Binder substitutions against the TnpV protein of Ruminococcus

Target sequence: MILKSEKRFYDDKEKKYKQPLCEFDTENLIVTDTDSSTGASTQNSFVSVYIRRYIPYMLERNPDKLQELVNQGEIYSYLLKLETRAKDAEFDQIEKWLASDKEYLLAVKNDDFMKRTQLYNAFQEQARELILDSIIFV

Starting minibinder: MSEYYRIVLEEPDTGIKVEVDEERRWLFAAYGDNLAYVSLDGAILRVRGRRIRILRVRSLEEMVEVFRRFLEAMREVVEEDRRR

This is the structural model for those sequences.
């Protein structure tokens, strides 16, 4: 499903309206923005678990918000800020555990490379669950 | 395919162990308090007590370059430790 802005590019040379100024492909997570003065288009995409989970959630809960952001040409900047906030929070939580978790600190002291990587992966999985619940599914 | 492929290698100049995880597409190396966790979804590094965070790693080439630079920095750290 592709959300399209109400405003379209007007081509002065052809004297007609063309593509929407903003399109959001909600399945592939691709935002296409068209410069209203030149007709040049830029595509940006998202791959993070946070945006992949946010978009279906919002399509069910509040699809009008997504459409409004597309109409305003703000969908890319909004999703980028949301993704950044979620990733910062994820890394903040991981860094807290790297500094304080007794099992991890012992693995570092003992030079236990395998345990160290296992714990890091567990921290990341747990942090993602916390951040999804606190920032994405709200 | 439910198999997880995990490969542990050694960096030739330092002997530092490197883990490659093909399913999660990440690289991990650690030397004492120094570490690098690098993936296409971002990176966390600690280098000589400095915390480095990269929120978007845009390509496989960038992923490898970030990781290579970490290993280069670790050559200096390992050499300093050997002189003590």
């Amino acid at each position: 499903m592709i959300l399209k802005s109400e405003k379209r590019f007007y081509d002065d040379k052809e004297k007609k309206y063309k593509q929407p100024l903003c399109e959001f492909d909600t399945e592939n997570l691709i935002v296409t923005d068209t410069d209203s003065s030149t007709g040049a288009s830029t595509q940006n995409s998202f791959v993070s678990v946070y945006i992949r989970r946010y978009i279906p959630y919002m399509l069910e809960r509040n699809p009008d918000k997504l459409q409004e952001l597309v109409n305003q040409g703000e969908i890319y900047s909004y999703l980028l800020k949301l993704e950044t906030r979620a990733k910062d929070a994820e890394f903040d939580q991981i860094e807290k555990w790297l500094a304080s978790d007794k099992e991890y600190l012992l693995a570092v002291k003992n030079d236990d490379f395998m345990k160290r990587t296992q714990l890091y992966n567990a921290f990341q999985e747990q942090a993602r669950e916390l951040i999804l619940d606190s920032i994405i599914f709200v | 395919m439910s198999e997880y492929y995990r490969i542990v290698l050694e960096e030739p100049d330092t002997g530092i162990k490197v883990e490659v995880d093909e399913e999660r597409r990440w690289l991990f190396a650690a030397y004492g308090d120094n570490l690098a966790y690098v993936s296409l979804d971002g990176a966390i590094l600690r280098v000589r007590g400095r915390r480095i965070r990269i929120l978007r790693v845009r390509s496989l080439e960038e992923m490898v370059e970030v990781f290579r630079r970490f290993l280069e920095a670790m050559r200096e750290v390992v050499e300093e430790d050997r002189r003590r």

Nothing here is measured in an assay: all structures and effects on binding are computed predictions.

1. Binder R53 forms salt bridges with target D88 and D92 and rests against F91. What is the expected binding outcome of R53K relative to the starting design? Prediction: likely comparable, so the starting design remains the running best. Lysine keeps the same partners, which suggests that either long, positive side chain suits this acidic patch.

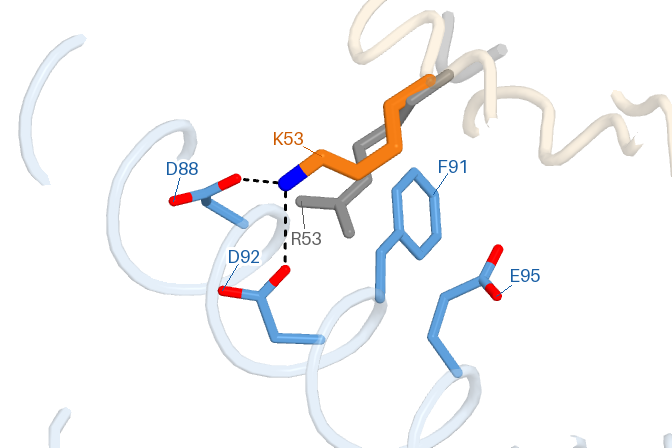
R53K beside target D88, F91, D92 and E95, with the old side chain gray, the new one orange and target residues blue. Dashes in these pictures mark polar contacts in a single prediction; only those that persist from model to model count as bonds in the text.

2. Binder K17 lies against target F113, and binder I44 against target F91. If K17T+I44W is introduced, is binding predicted to drop? Prediction: yes, it is predicted to drop sharply, and the pair is discarded. T17 still meets F113, while W44 reaches target L98 and Y120 as well as F91. The added contacts do not explain the loss. Tryptophan may be too bulky, or the lysine's charge may matter, but the substitutions are not tested separately.

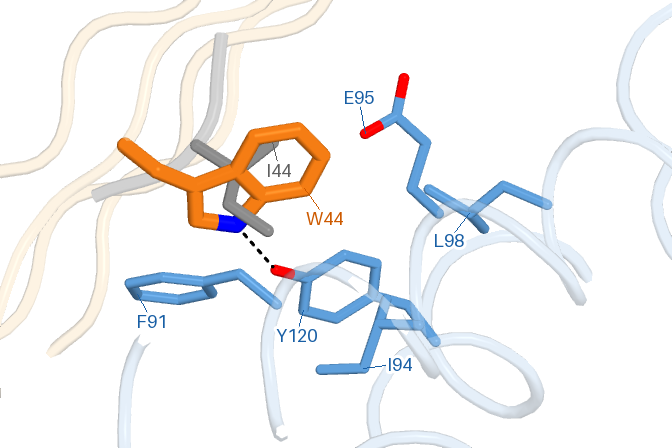
I44W with target F91, I94, E95, L98 and Y120.

3. Binder L55, in a loop, sits against target K87, D88 and F91, and its backbone hydrogen-bonds to K87. Is it true that L55A would impair recognition of the target? Prediction: true, modelled recognition is impaired, and leucine stays. Alanine preserves the backbone bond but gives up the side-chain packing, probably because a methyl group is too short to reach across this helix surface.

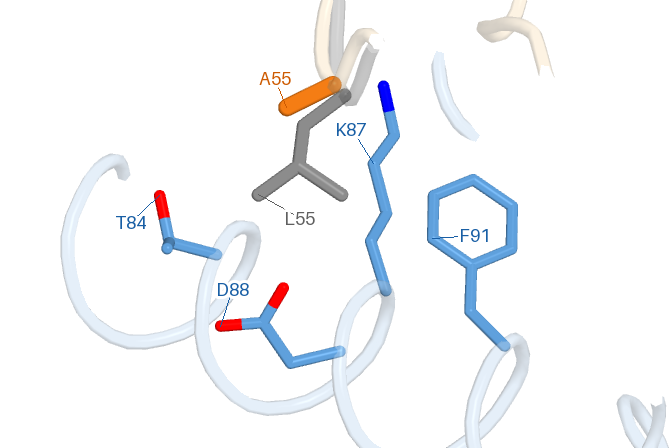
L55A with target T84, K87, D88 and F91.

4. Binder I44, on strand 5, contacts target F91. How is I44L expected to bind relative to the running best? Prediction: likely better, and I44L is carried forward. Leucine touches target E95 and Y120 in addition to F91, and the backbone of binder N34 gains a hydrogen bond to target R116. Moving the side-chain branch away from the backbone may improve the fit without adding bulk.

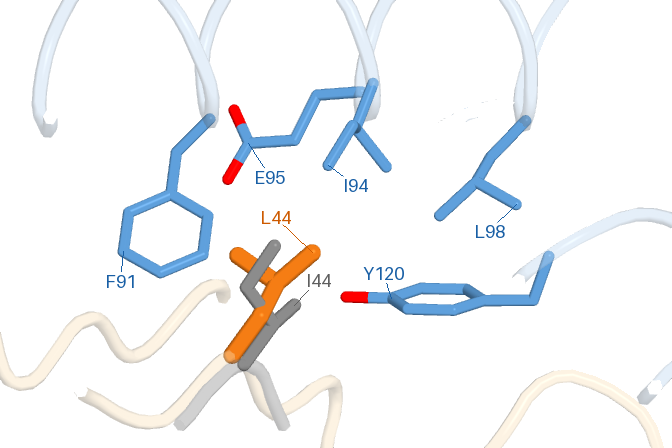
I44L with target F91, I94, E95, L98 and Y120.

5. Binder G32 hydrogen-bonds through its backbone to target R116, while binder L55 covers target K87, D88 and F91. Assuming G32K+L55K is made, is binding predicted to fall? Prediction: no, it is predicted to stay level, and neither substitution is kept. Both loop positions retain their backbone bonds. K55 leaves F91 but meets target T84 and forms a salt bridge with D88, so charge pairing may make up for lost hydrophobic contact.

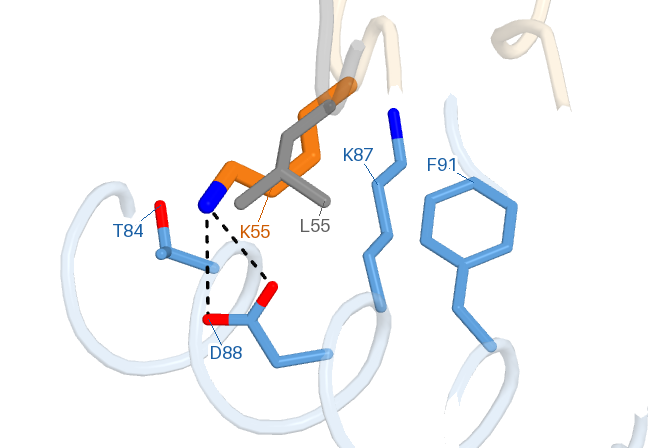
L55K with target T84, K87, D88 and F91.

6. Binder A43, on strand 5, only grazes target F91. Would A43S impair recognition? Prediction: no, recognition is expected to hold steady, and the running best is unchanged. Serine is just as peripheral, which probably leaves its hydroxyl little to contribute at the interface.

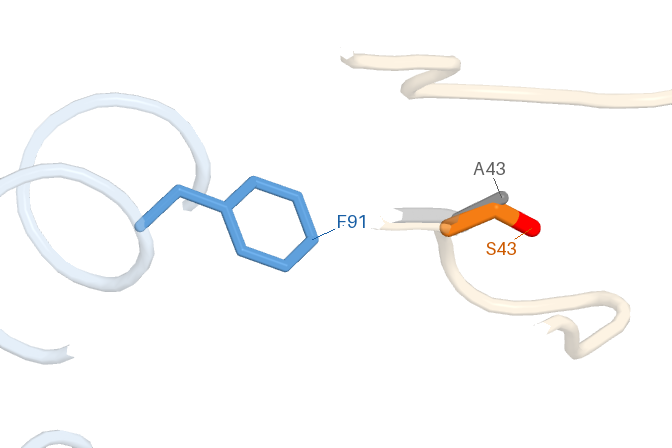
A43S with target F91.

7. Binder K17 contacts target F113. Binder loop residue D41 touches target S48, forms salt bridges with K87 and R128, and bonds to K87 through its backbone. What binding outcome is expected for K17R+D41S? Prediction: likely impaired, so the variant is set aside. R17 keeps F113 and adds a salt bridge and a hydrogen bond to target D111. S41 retains the backbone bond and hydrogen-bonds to R128, but cannot form salt bridges. Removing a negative charge beside basic target residues is a plausible cause, though D41S is not tested alone.

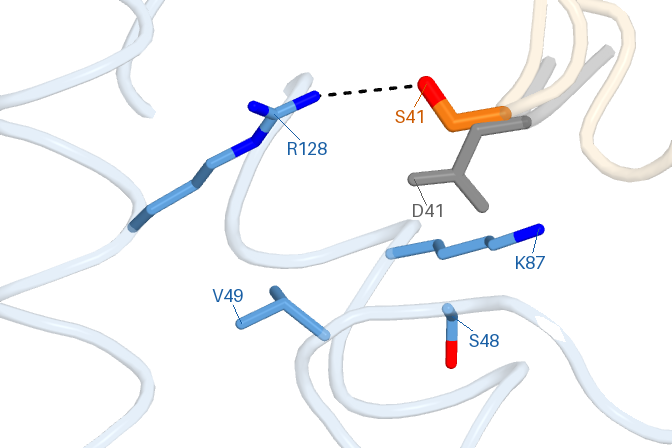
D41S with target S48, V49, K87 and R128.

8. Binder W26, on strand 3, leans on target T117 and N121. Binder Y37, on strand 4, contacts target Y120 and Q124 and hydrogen-bonds to the latter. With W26Q+Y37V in place, is binding predicted to drop? Prediction: no, it is predicted to rise, and both substitutions join I44L in the running best. Q26 hydrogen-bonds to N121, and V37 keeps Y120 while releasing Q124. Binder R24 now reaches N121, whereas binder L44 loses Y120. Smaller side chains may let the sheet settle better against this helix, but the gain cannot be assigned to either substitution.

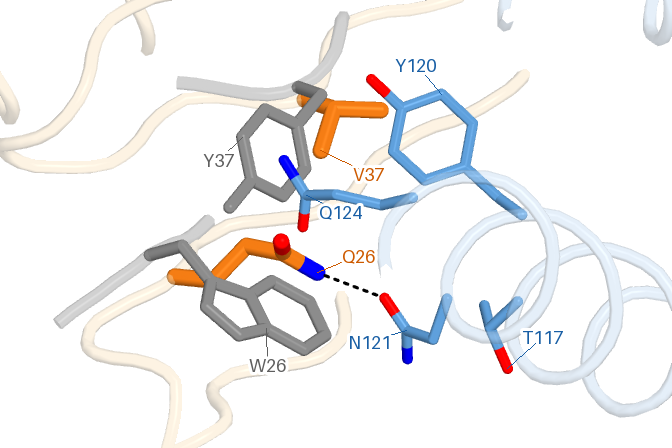
W26Q+Y37V with target T117, Y120, N121 and Q124.

9. Binder E19 lies against target F113 and T117, and binder N34 is at the fringe of target R116. Is it true that E19L+N34S would weaken recognition? Prediction: not true; modelled recognition stays steady, and the pair is not adopted. L19 keeps the same partners, and the S34 backbone hydrogen-bonds to R116. Binder F28 loses its contact with R116, so small gains and losses may cancel.

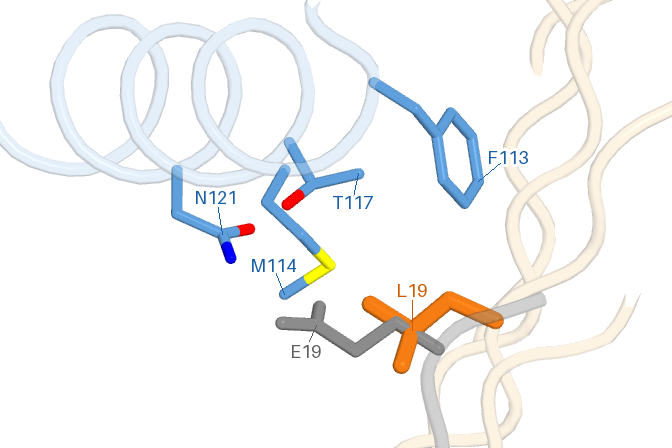
E19L with target F113, M114, T117 and N121.

10. Binder G42 scarcely reaches target F91, while binder L55 contacts target K87, D88 and F91. How is G42F+L55K expected to compare with the running best? Prediction: binding is likely comparable, and the running best stands. F42 meets F91 and target Q124, and K55 adds target T84 and a salt bridge with D88. Nearby, binder D41 switches its salt bridge from target R128 to K87 and loses its backbone bond, a rearrangement that may offset the new packing.

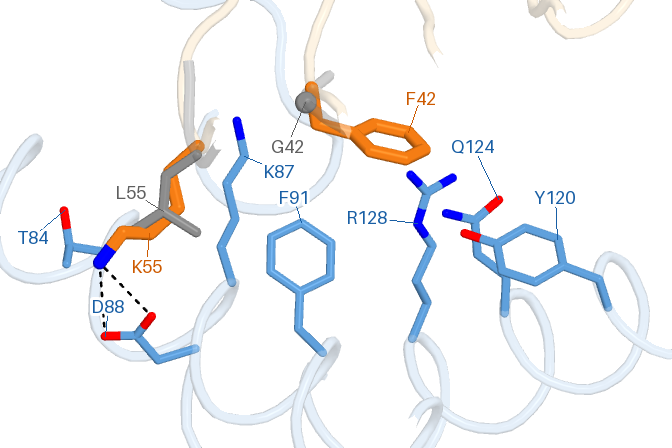
G42F+L55K with target T84, K87, D88, F91, Q124 and R128.

11. Binder G32 engages target R116 through a backbone hydrogen bond. If G32K is introduced alone, is binding predicted to decline? Prediction: no, it is predicted to remain level, and glycine is retained. Lysine makes the same bond and nothing more, consistent with a contact that depends on the loop's main chain.

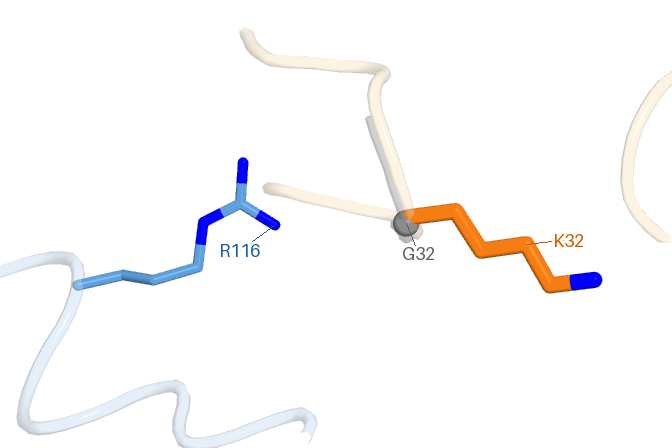
G32K with target R116.

12. Binder F28, on strand 3, nestles among target F113, R116, T117 and Y120, and binder L55 meets target K87, D88 and F91. Would F28E+L55F impair recognition? Prediction: yes, recognition is expected to suffer, and both substitutions are dropped. E28 touches only T117, whereas F55 keeps the leucine's partners and adds target T84. Exchanging a broad aromatic face for a carboxylate that is costly to bury seems the likelier cause, although neither change is isolated.

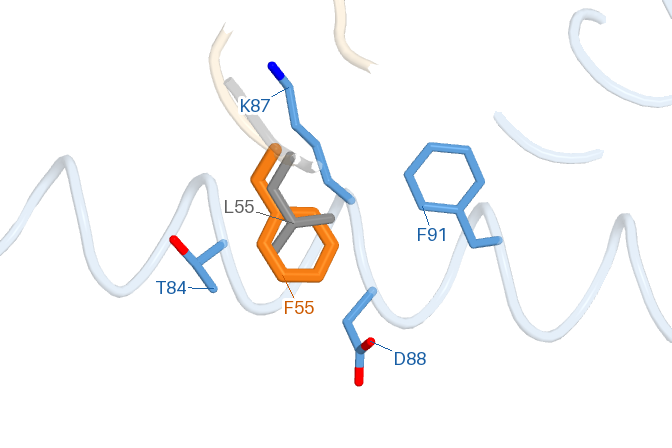
L55F with target T84, K87, D88 and F91.

13. Binder V18, on strand 2, makes only glancing contact with target F113. What is the expected binding outcome of V18L? Prediction: likely similar to the running best, which keeps its valine. Leucine also remains marginal to F113, suggesting that a little extra length here offers the target no useful surface.

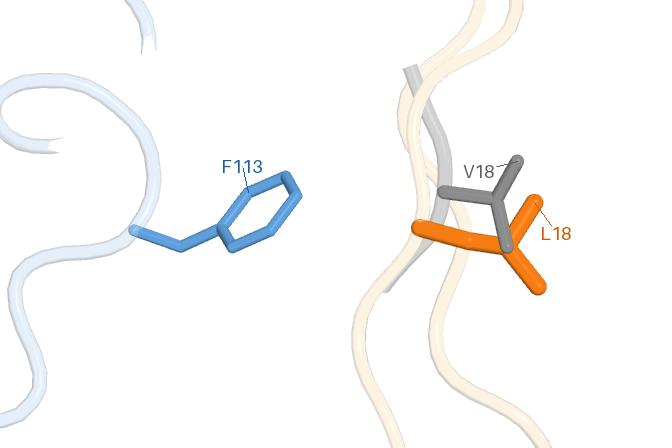
V18L with target F113.

14. The backbone of binder G32 bonds to target R116, and binder L44 rests on target F91 and E95. Supposing G32E+L44R is made, is binding predicted to drop? Prediction: no, it is predicted to change little, and the variant is not carried forward. E32 preserves the backbone bond. R44 runs along target F91, I94 and L98, forms a salt bridge with E95, and hydrogen-bonds to Y120 and the F91 backbone. The cost of stripping water from arginine and fixing its flexible chain may cancel these gains.

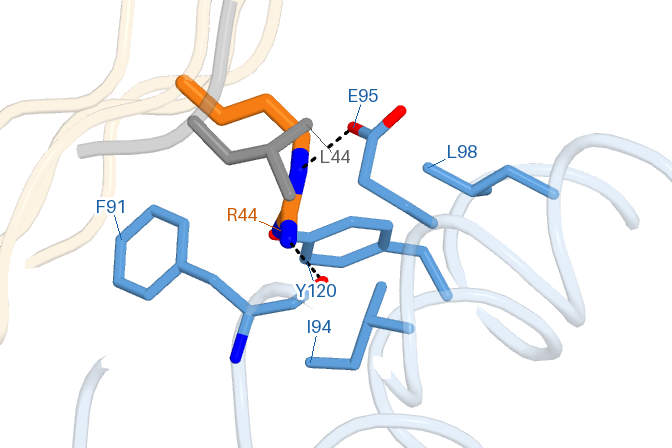
L44R with target F91, I94, E95, L98 and Y120.

15. Binder L35 skirts target L98, Y104 and R116, while binder L44 contacts target F91 and E95. Is it true that L35M+L44F would harm recognition? Prediction: not true; computed recognition is about the same, and both leucines stay. M35 reaches target L98 and Y120, and F44 adds L98 to the existing partners. An aromatic ring apparently fits at position 44 in this setting, but the wider hydrophobic contact brings no evident benefit.

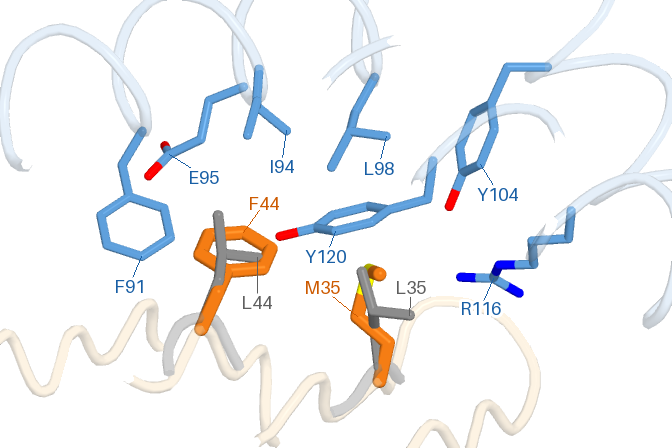
L35M+L44F with target F91, E95, L98, Y104, R116 and Y120.

16. Binder E19, on strand 2, touches target F113 and T117. How is E19L alone expected to bind relative to the running best? Prediction: likely comparably, so glutamate remains. Leucine covers the same residues, while binder K17 gains a salt bridge with target D111 and binder F28 loses target R116. Position 19 appears to supply packing without needing a charge.

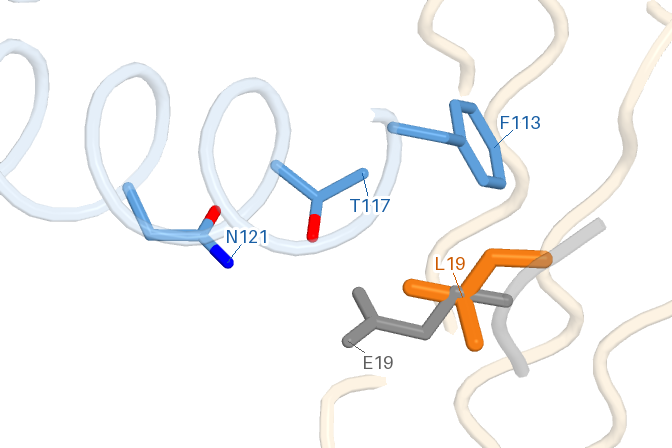
E19L with target F113, T117 and N121.

The best design overall carries W26Q+Y37V+I44L. It is predicted to bind far better than the starting design, and its interface is modelled with confidence.

Final sequence: MSEYYRIVLEEPDTGIKVEVDEERRQLFAAYGDNLAVVSLDGALLRVRGRRIRILRVRSLEEMVEVFRRFLEAMREVVEEDRRR

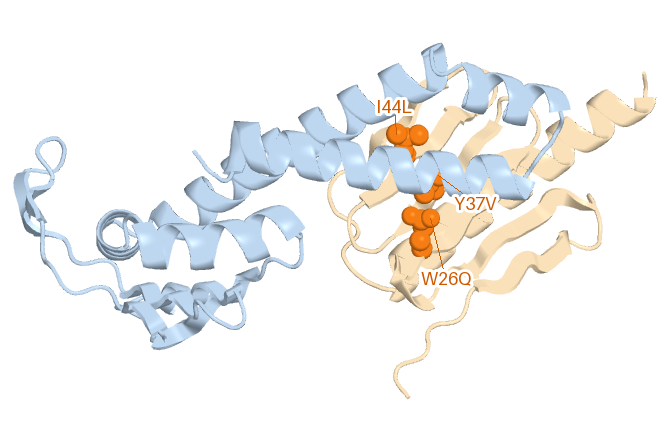
The final complex, with the target pale blue, the binder pale orange and the side chains that differ from the start as orange spheres.

The predictions favor a binder whose strands lay hydrophobic side chains against the target's helices, with complementary charges alongside. Binder F28 spans target F113, R116, T117 and Y120, and is best left aromatic. Against target F91 and E95, leucine is preferred to isoleucine at binder position 44, and variants with arginine or phenylalanine there only match it. Binder Q26 and V37 are favored as a pair over the larger aromatics, giving a hydrogen bond to target N121 and compact contact with Y120. Binder position 55 appears to need enough length to cover target K87 and D88, which leucine or lysine provides.

Among the charged positions, the predictions favor an acid at binder 41, near target K87 and R128, and arginine or lysine at binder 53, facing target D88 and D92. The final model also pairs binder R51 with target E95 and binder R56 with target E83, though neither is varied. Binder positions 18, 19, 32 and 43 tolerate the substitutions tried. The predictions argue against alanine at 55 and against the combinations K17T+I44W, K17R+D41S and F28E+L55F, and they give no support to enlarging a side chain merely to add contacts.